Scientist: A leucine juts from a loop of our target, the Secretion system C-terminal sorting domain-containing protein from Cellulophaga, with a second leucine beside it and a nanobody covering both.

The target is: MKKIYLILLMVFTFSLSGQELVENRANNTEITGFKLYPNPTFNDVVYITTKDNLKKNIQVYDLLGELVLQVNSHYKELNISKLDAGVYIVQVTENNKTTSRKLVVK

The starting nanobody is: QLQLVESGGGLVQAGGSLRLSCTASGSLLAMGWFRQGPGKEREFVASIDLELGSTYYVDSVKGRFTISRDNAKNTLYLQMNSLKSEDTAVYYCAALQLDGDWFSPHWGKGTRVTVSS

This is the structural model for those sequences.
Amino acid sequence: MKKIYLILLMVFTFSLSGQELVENRANNTEITGFKLYPNPTFNDVVYITTKDNLKKNIQVYDLLGELVLQVNSHYKELNISKLDAGVYIVQVTENNKTTSRKLVVK
Amino acid sequence: QLQLVESGGGLVQAGGSLRLSCTASGSLLAMGWFRQGPGKEREFVASIDLELGSTYYVDSVKGRFTISRDNAKNTLYLQMNSLKSEDTAVYYCAALQLDGDWFSPHWGKGTRVTVSS
């Protein structure tokens, strides 16, 4: 069973009945020059920078794959004050390219 | 596909203790526990970063619950002490796997914990 396409197409029939997984993008579509720092972080702000520094869609997911923060911005600062301490997945889309990283919030 | 199997739930009186277990193998970056109480949304309980060894807790369980990992047995534990009725919930084990180029979150079917007053 294909994970992502079936979840997206079959939302009415496949929601939460199993471990159908949220799949992250392959590295070949990574954003050039992507950096996320500091990581781990103790602060309410982290920095996301790229070679082109264009407008980015930033999505942060918890360990269950639930979206807990979404921001569209061209600024390098990302306010994470709403996030509890823990481990997250940060997914950034810029100019149709996507990069995912583990973020540790202390 | 990664399989997560929780165990150790049951009925316990308030003030009592339980230890939950979750077996998971593979290349794991982090693990954690989430819970869903009757009529409530699922909430974060505790997590551990397996690369750094650091642990994190929701405020309501700090000092009462301890998360730990036995890497040799591929087993995550949640030691729950001084249990309260509000701790009654189904507890889910979660893991973040790195599978090639993919971050893959996984979770189990849950184990029920009932705290009677």
């Amino acid at each position: 069973m294909k994970k992502i396409y079936l979840i997206l197409l079959m939302v009415f029939t496949f929601s939460l009945s199993g471990q159908e997984l949220v799949e992250n993008r392959a590295n070949n579509t990574e954003i050039t020059g992507f950096k996320l720092y500091p990581n781990p972080t103790f602060n309410d702000v982290v920095y996301i920078t790229t070679k082109d520094n264009l407008k980015k869609n930033i999505q942060v997911y918890d360990l269950l794959g639930e979206l807990v923060l979404q921001v569209n911005s061209h600024y390098k600062e990302l306010n994470i004050s709403k996030l509890d301490a823990g481990v997250y997945i940060v997914q950034v889309t810029e100019n149709n390219k996507t990069t995912s990283r583990k973020l540790v919030v202390k | 596909q990664l399989q997560l199997v929780e165990s150790g739930g049951g009925l316990v009186q308030a003030g009592g203790s339980l230890r939950l277990s979750c077996t998971a193998s593979g290349s794991l970056l982090a693990m954690g526990w989430f819970r869903q109480g009757p009529g409530k949304e699922r909430e974060f309980v505790a997590s551990i970063d397996l690369e750094l060894g650091s642990t994190y807790y929701v405020d309501s369980v700090k000092g009462r619950f301890t998360i730990s990992r036995d890497n040799a047995k591929n087993t995550l534990y949640l030691q729950m002490n001084s249990l309260k009725s509000e701790d009654t919930a189904v507890y889910y084990c979660a893991a973040l796997q790195l599978d090639g180029d993919w971050f893959s979150p996984h979770w189990g079917k849950g184990t029920r914990v009932t705290v009677s007053s």

Colleague: Those are target Leu63 and Leu64. Every structure and binding outcome here is a computed prediction, with no assay behind it. Numbering runs sequentially along each chain, without an antibody scheme.

Scientist: What do Asp49Asn and Ser54Asp do to the binder?

Colleague: Predicted binding is weaker than at the start. Binder Asp49 forms a salt bridge with target Lys102, while Ser54 only grazes target Lys106. Neutralising that bridge may be the cost, but the variant has no reliable pose to inspect.

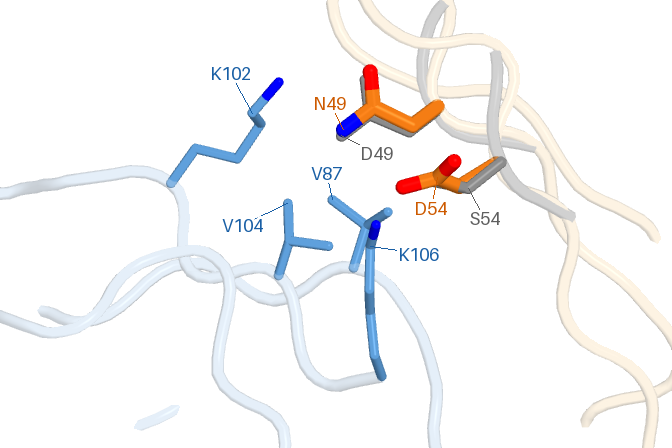
Asp49Asn and Ser54Asp overlaid on the earlier pose near target Lys102 and Lys106, with old side chains gray, new ones orange and target residues blue. Here and below, any dashes link polar atoms that lie close in one sampled model; only those that persist from model to model count as bonds in the text.

Scientist: What about Leu29Tyr with Trp102Tyr?

Colleague: The pair is expected to hurt. Binder Leu29 rests against target Lys102, and Trp102 against the target loop from Glu23 to Arg25. Tyrosine is bulkier than the first and smaller than the second, so either fit could suffer, though the placement is uncertain.

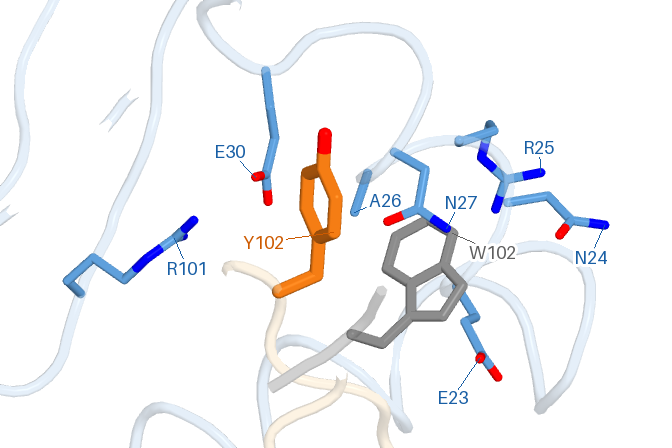
Trp102Tyr beside target Glu23, Asn24 and Arg25.

Scientist: And Ala30Ser with Tyr56His?

Colleague: That scores below the start. Binder Ala30 touches target Val87, and Tyr56 covers target Ala85 and Gly86. More polar side chains may suit this nonpolar patch poorly, but no dependable pose confirms it.

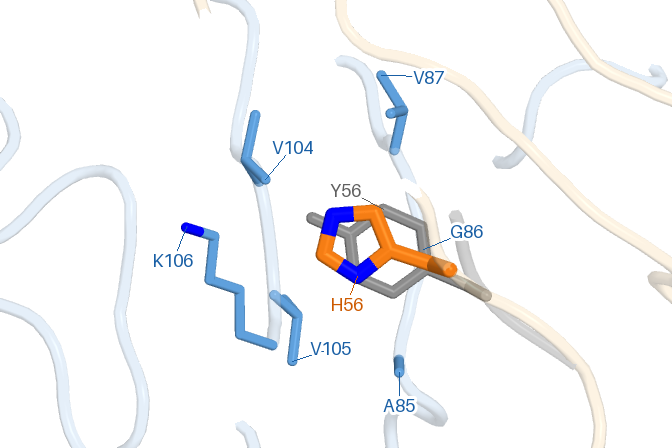
Tyr56His near target Ala85, Gly86 and Val87.

Scientist: How do Ser54Met and Phe103Arg fare?

Colleague: They weaken predicted binding, leaving the pose unresolved. Binder Phe103 lies on target strand residues Ile89, Ser100 and Arg101. Arginine would bring a like charge near that Arg101, although the methionine could also contribute.

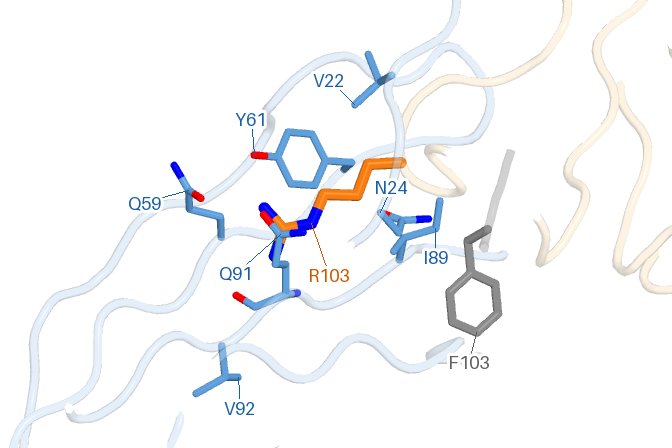
Phe103Arg overlaid on the earlier pose near target Tyr61, Ile89 and Gln91.

Scientist: Take Tyr56Leu and Leu96Ile.

Colleague: This variant scores below the start too. Binder Leu96 spans target Leu63 and Ile89. Isoleucine branches closer to the backbone, and leucine at 56 lacks tyrosine's flat ring, so shape may matter beyond hydrophobicity. The new contacts cannot be trusted.

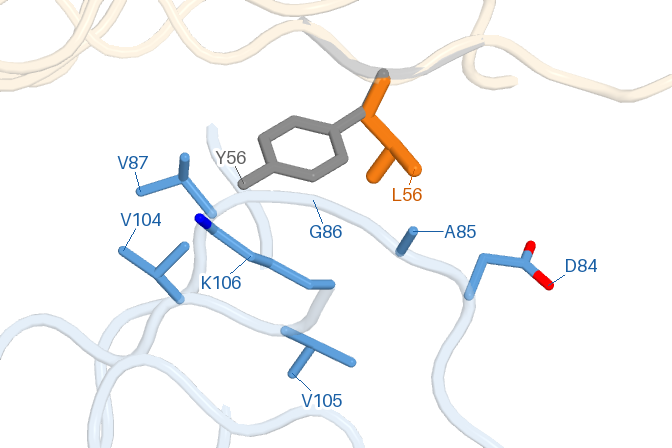
Tyr56Leu overlaid on the earlier pose near target Ala85 and Gly86.

Scientist: What does Phe103Trp do?

Colleague: It is expected to help, and becomes the running best. The pose shifts: the ring keeps target Ile89 and trades Ser100 and Arg101 for Tyr61 and Gly65, while binder Leu52 loses its packing against target Val104. The larger indole probably spans the target's strands and leucine loop better.

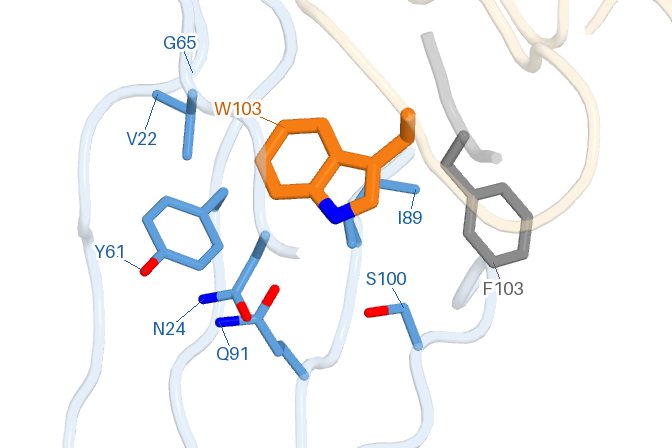
Phe103Trp among target Tyr61, Gly65 and Ile89.

Scientist: Keeping Trp103, what about Gly32Gln and Pro105Thr?

Colleague: Predicted binding is far weaker, with no settled pose. Binder Gly32 skims target Leu63, and Pro105 sits against target Leu64 and Gly65. Either a long glutamine or a branched threonine might crowd that loop.

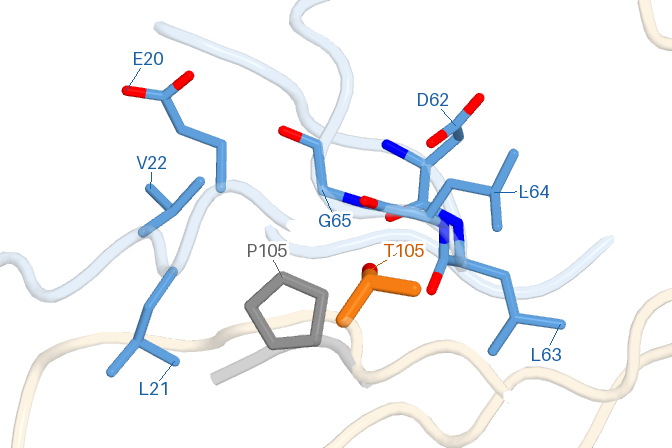
Pro105Thr overlaid on the earlier pose near target Leu63, Leu64 and Gly65.

Scientist: And His106Met?

Colleague: It scores below the running best. Neither side chain holds a lasting contact with the target, so the contacts don't explain this.

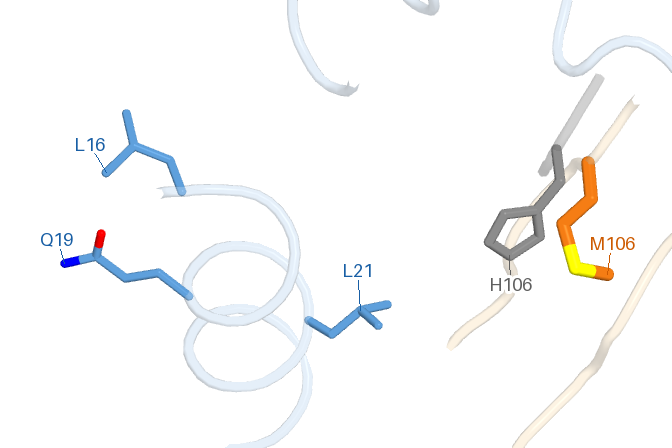
His106Met with target Leu16, Gln19 and Leu21.

Scientist: How about Asp49Trp with Tyr56Gly?

Colleague: They are expected to hurt badly. One removes the charge paired with target Lys102, the other the ring over target Ala85, Gly86 and Lys106. Either loss could explain why the binder finds no convincing placement.

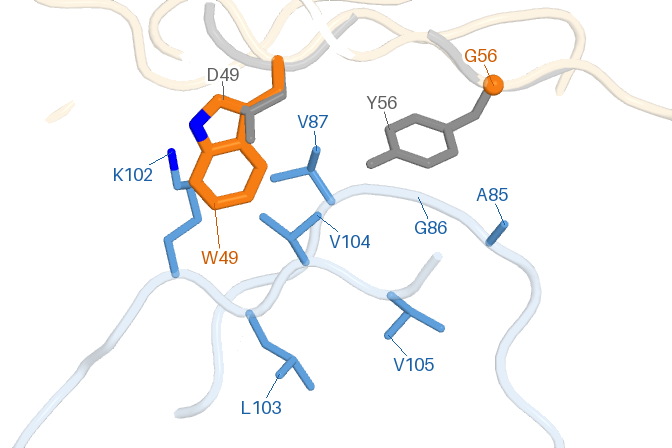
Asp49Trp and Tyr56Gly overlaid on the earlier pose near target Gly86, Val87 and Lys102.

Scientist: What happens with Ser54Asn and Trp102Leu?

Colleague: Predicted binding is weaker. Binder position 54 still only brushes target Lys106, while position 102 moves from target Glu23 to Leu21 in a shifted pose. Losing the broad ring may matter, but that edit isn't isolated.

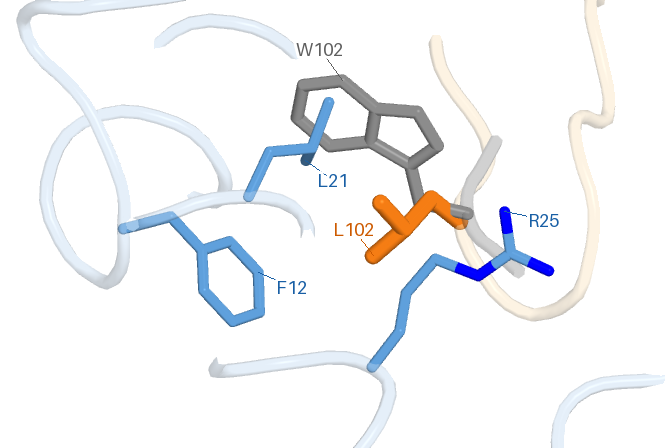
Trp102Leu near target Leu21 and Arg25, with the old binder overlaid on the new pose.

Scientist: And Pro105Glu?

Colleague: It scores far below the running best. Proline's compact ring fits against target Leu64 and Gly65, where glutamate would plausibly bury an unpaired charge. The variant's own pose is too uncertain to tell.

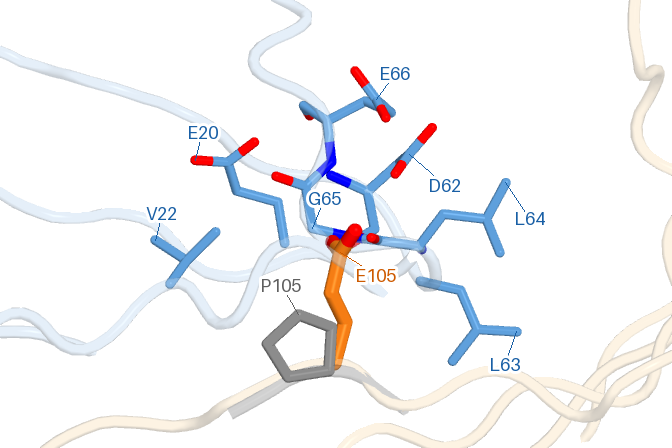
Pro105Glu overlaid on the earlier pose near target Asp62, Leu64 and Gly65.

Scientist: What about Asp99Trp with Pro105Ser?

Colleague: Predicted binding is far stronger, and both edits join Trp103 in the running best. Binder Ser105 keeps proline's contact with target Leu64 and adds hydrogen bonds to the backbone of Leu63, Leu64 and Gly65. Binder Asp99 hardly reaches target Arg25, and Trp99 has no stable partner. Elsewhere, binder Leu98 gains target Arg101, and Asp101 gains target Glu30. A small hydroxyl satisfying the loop's backbone is an appealing explanation, but neither edit can take sole credit.

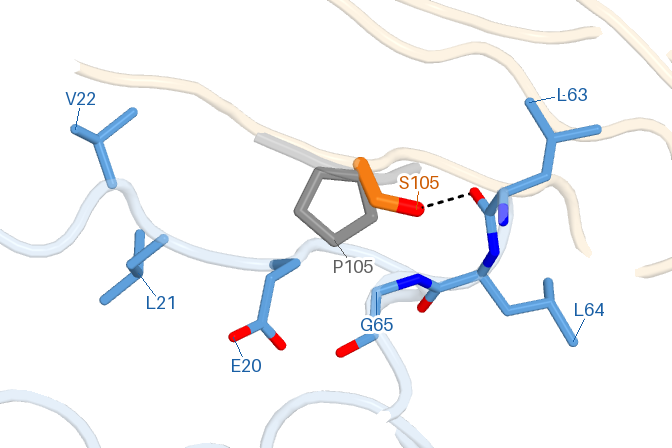
Pro105Ser beside target Leu63, Leu64 and Gly65.

Scientist: From there, what do Leu52Ser and Trp103Tyr do?

Colleague: They are expected to hurt greatly. Binder Trp103 now also hydrogen-bonds to target Gln91. Tyrosine keeps target Ile89 but leaves Tyr61, Gly65 and Gln91 for Val22, Asn24 and Ser100. Binder Ser52 drops leucine's faint contacts, and Leu29, Ala94 and Leu98 lose packing. Gains along the target's N-terminal stretch apparently don't compensate.

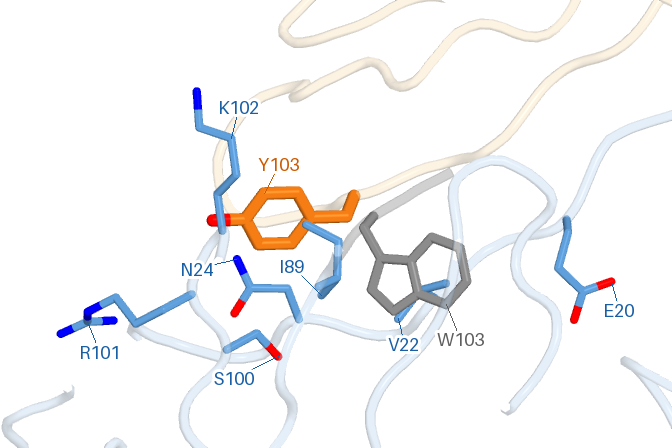
Trp103Tyr among target Val22, Asn24, Ile89 and Ser100.

Scientist: How does Ala94Met fare?

Colleague: It scores far below the running best. Both side chains touch target Leu63, but with methionine, binder Arg42 loses target Leu64 and Glu66, and Asp49 loses target Val87. The extra length seems to lever the surfaces apart, despite new contacts with target Pro40, Lys102 and Lys106.

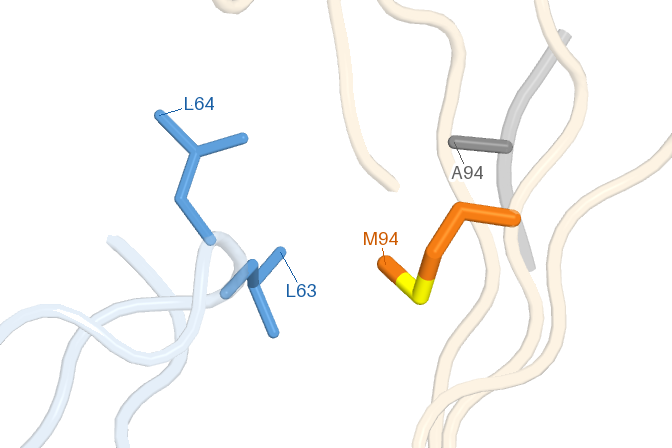
Ala94Met beside target Leu63 and Leu64.

Scientist: And Asp101Gly with Trp103Val?

Colleague: Predicted binding is much weaker. Binder Asp101 hydrogen-bonds with target Ser100 and forms a salt bridge with target Arg101, and glycine keeps neither. Valine retains only target Ile89 among tryptophan's partners, and the pose moves. Both losses probably count.

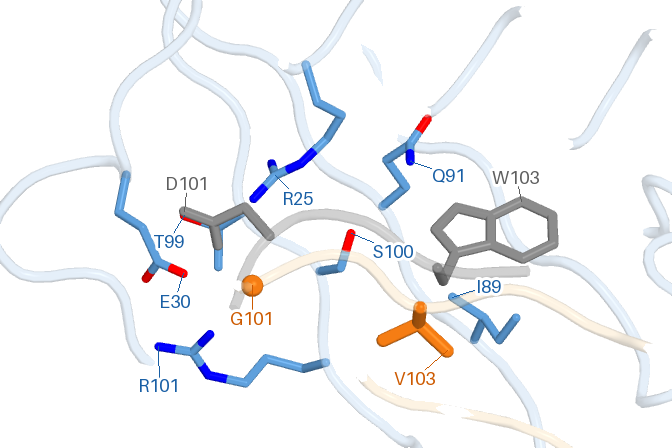
Trp103Val and Asp101Gly near target Ile89, Gln91, Ser100 and Arg101.

Scientist: What does Gly32Ile do?

Colleague: It is expected to hurt severely. Isoleucine presses against target Leu63 and Leu64, where glycine merely skims the former, but binder Ala30, Phe34 and Arg42 lose packing against target Val87, Leu63 and Leu64, respectively. Glycine likely leaves the room this loop needs.

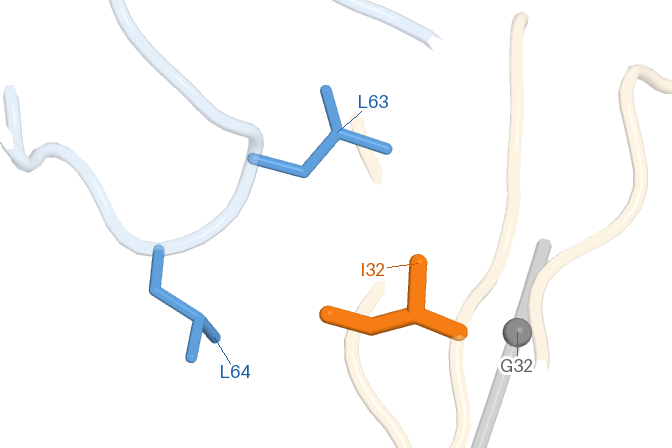
Gly32Ile beside target Leu63 and Leu64.

Scientist: How about Ser47Lys with Tyr56Thr?

Colleague: That variant scores far below the running best. Binder Ser47 lightly touches target Leu63, Gly86 and Val87, near the patch under Tyr56. Neither replacement holds a contact, and in the shifted pose binder Phe34, Arg42 and Ala94 lose packing on the leucine loop. Lysine's bulk and charge or the missing ring could be responsible.

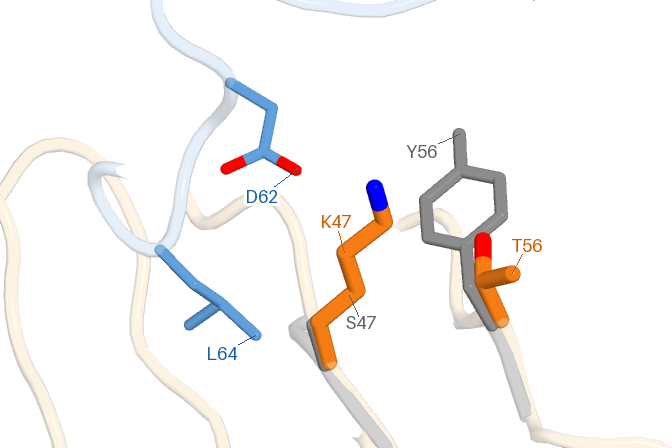
Tyr56Thr and Ser47Lys with target Asp62 and Leu64, the old binder overlaid on the new pose.

Scientist: And Glu51Lys?

Colleague: Predicted binding is weaker. The salt bridge to target Lys102 gives way to a glancing contact, and binder Asp49 slips off target Val87. That suggests the target lysine prefers an acidic neighbour.

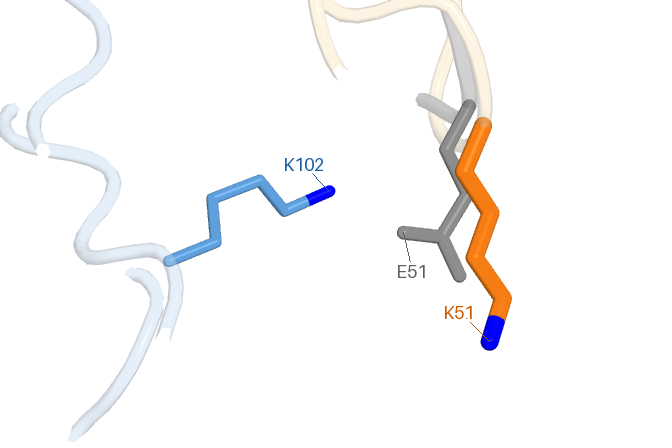
Glu51Lys beside target Lys102.

Scientist: Which design ranks highest overall?

Colleague: The one carrying Asp99Trp, Phe103Trp and Pro105Ser. It scores far above the start, and its predicted interface is moderately confident.

Its sequence is: QLQLVESGGGLVQAGGSLRLSCTASGSLLAMGWFRQGPGKEREFVASIDLELGSTYYVDSVKGRFTISRDNAKNTLYLQMNSLKSEDTAVYYCAALQLWGDWWSSHWGKGTRVTVSS

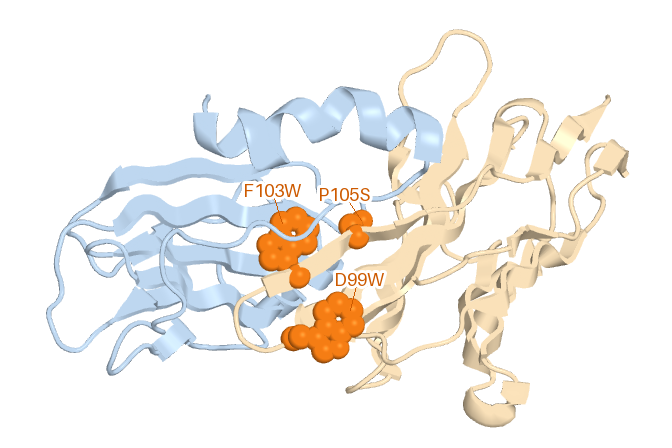
The whole final complex, target pale blue and binder pale orange, with side chains that differ from the start as orange spheres.

Scientist: So what does this target want from a binder?

Colleague: The predictions favor a hydrophobic cradle for target Leu63 and Leu64, built from binder Phe34, Ala94, Leu96 and Trp107, with positions 32 and 94 kept small. They favor tryptophan at binder 103, reaching target Tyr61, Ile89 and Gln91. Serine at binder 105 bonds to the loop's backbone, though its benefit appears only alongside Trp99.

Around that core, they favor acidic binder residues at 49 and 51 facing target Lys102 and at 101 facing target Arg101, plus tyrosine at 56 and tryptophan at 102. Of these, only 51 is edited alone. Avoid bulk or a buried charge against the leucine loop, smaller side chains at binder 103, and positive charge beside target Lys102.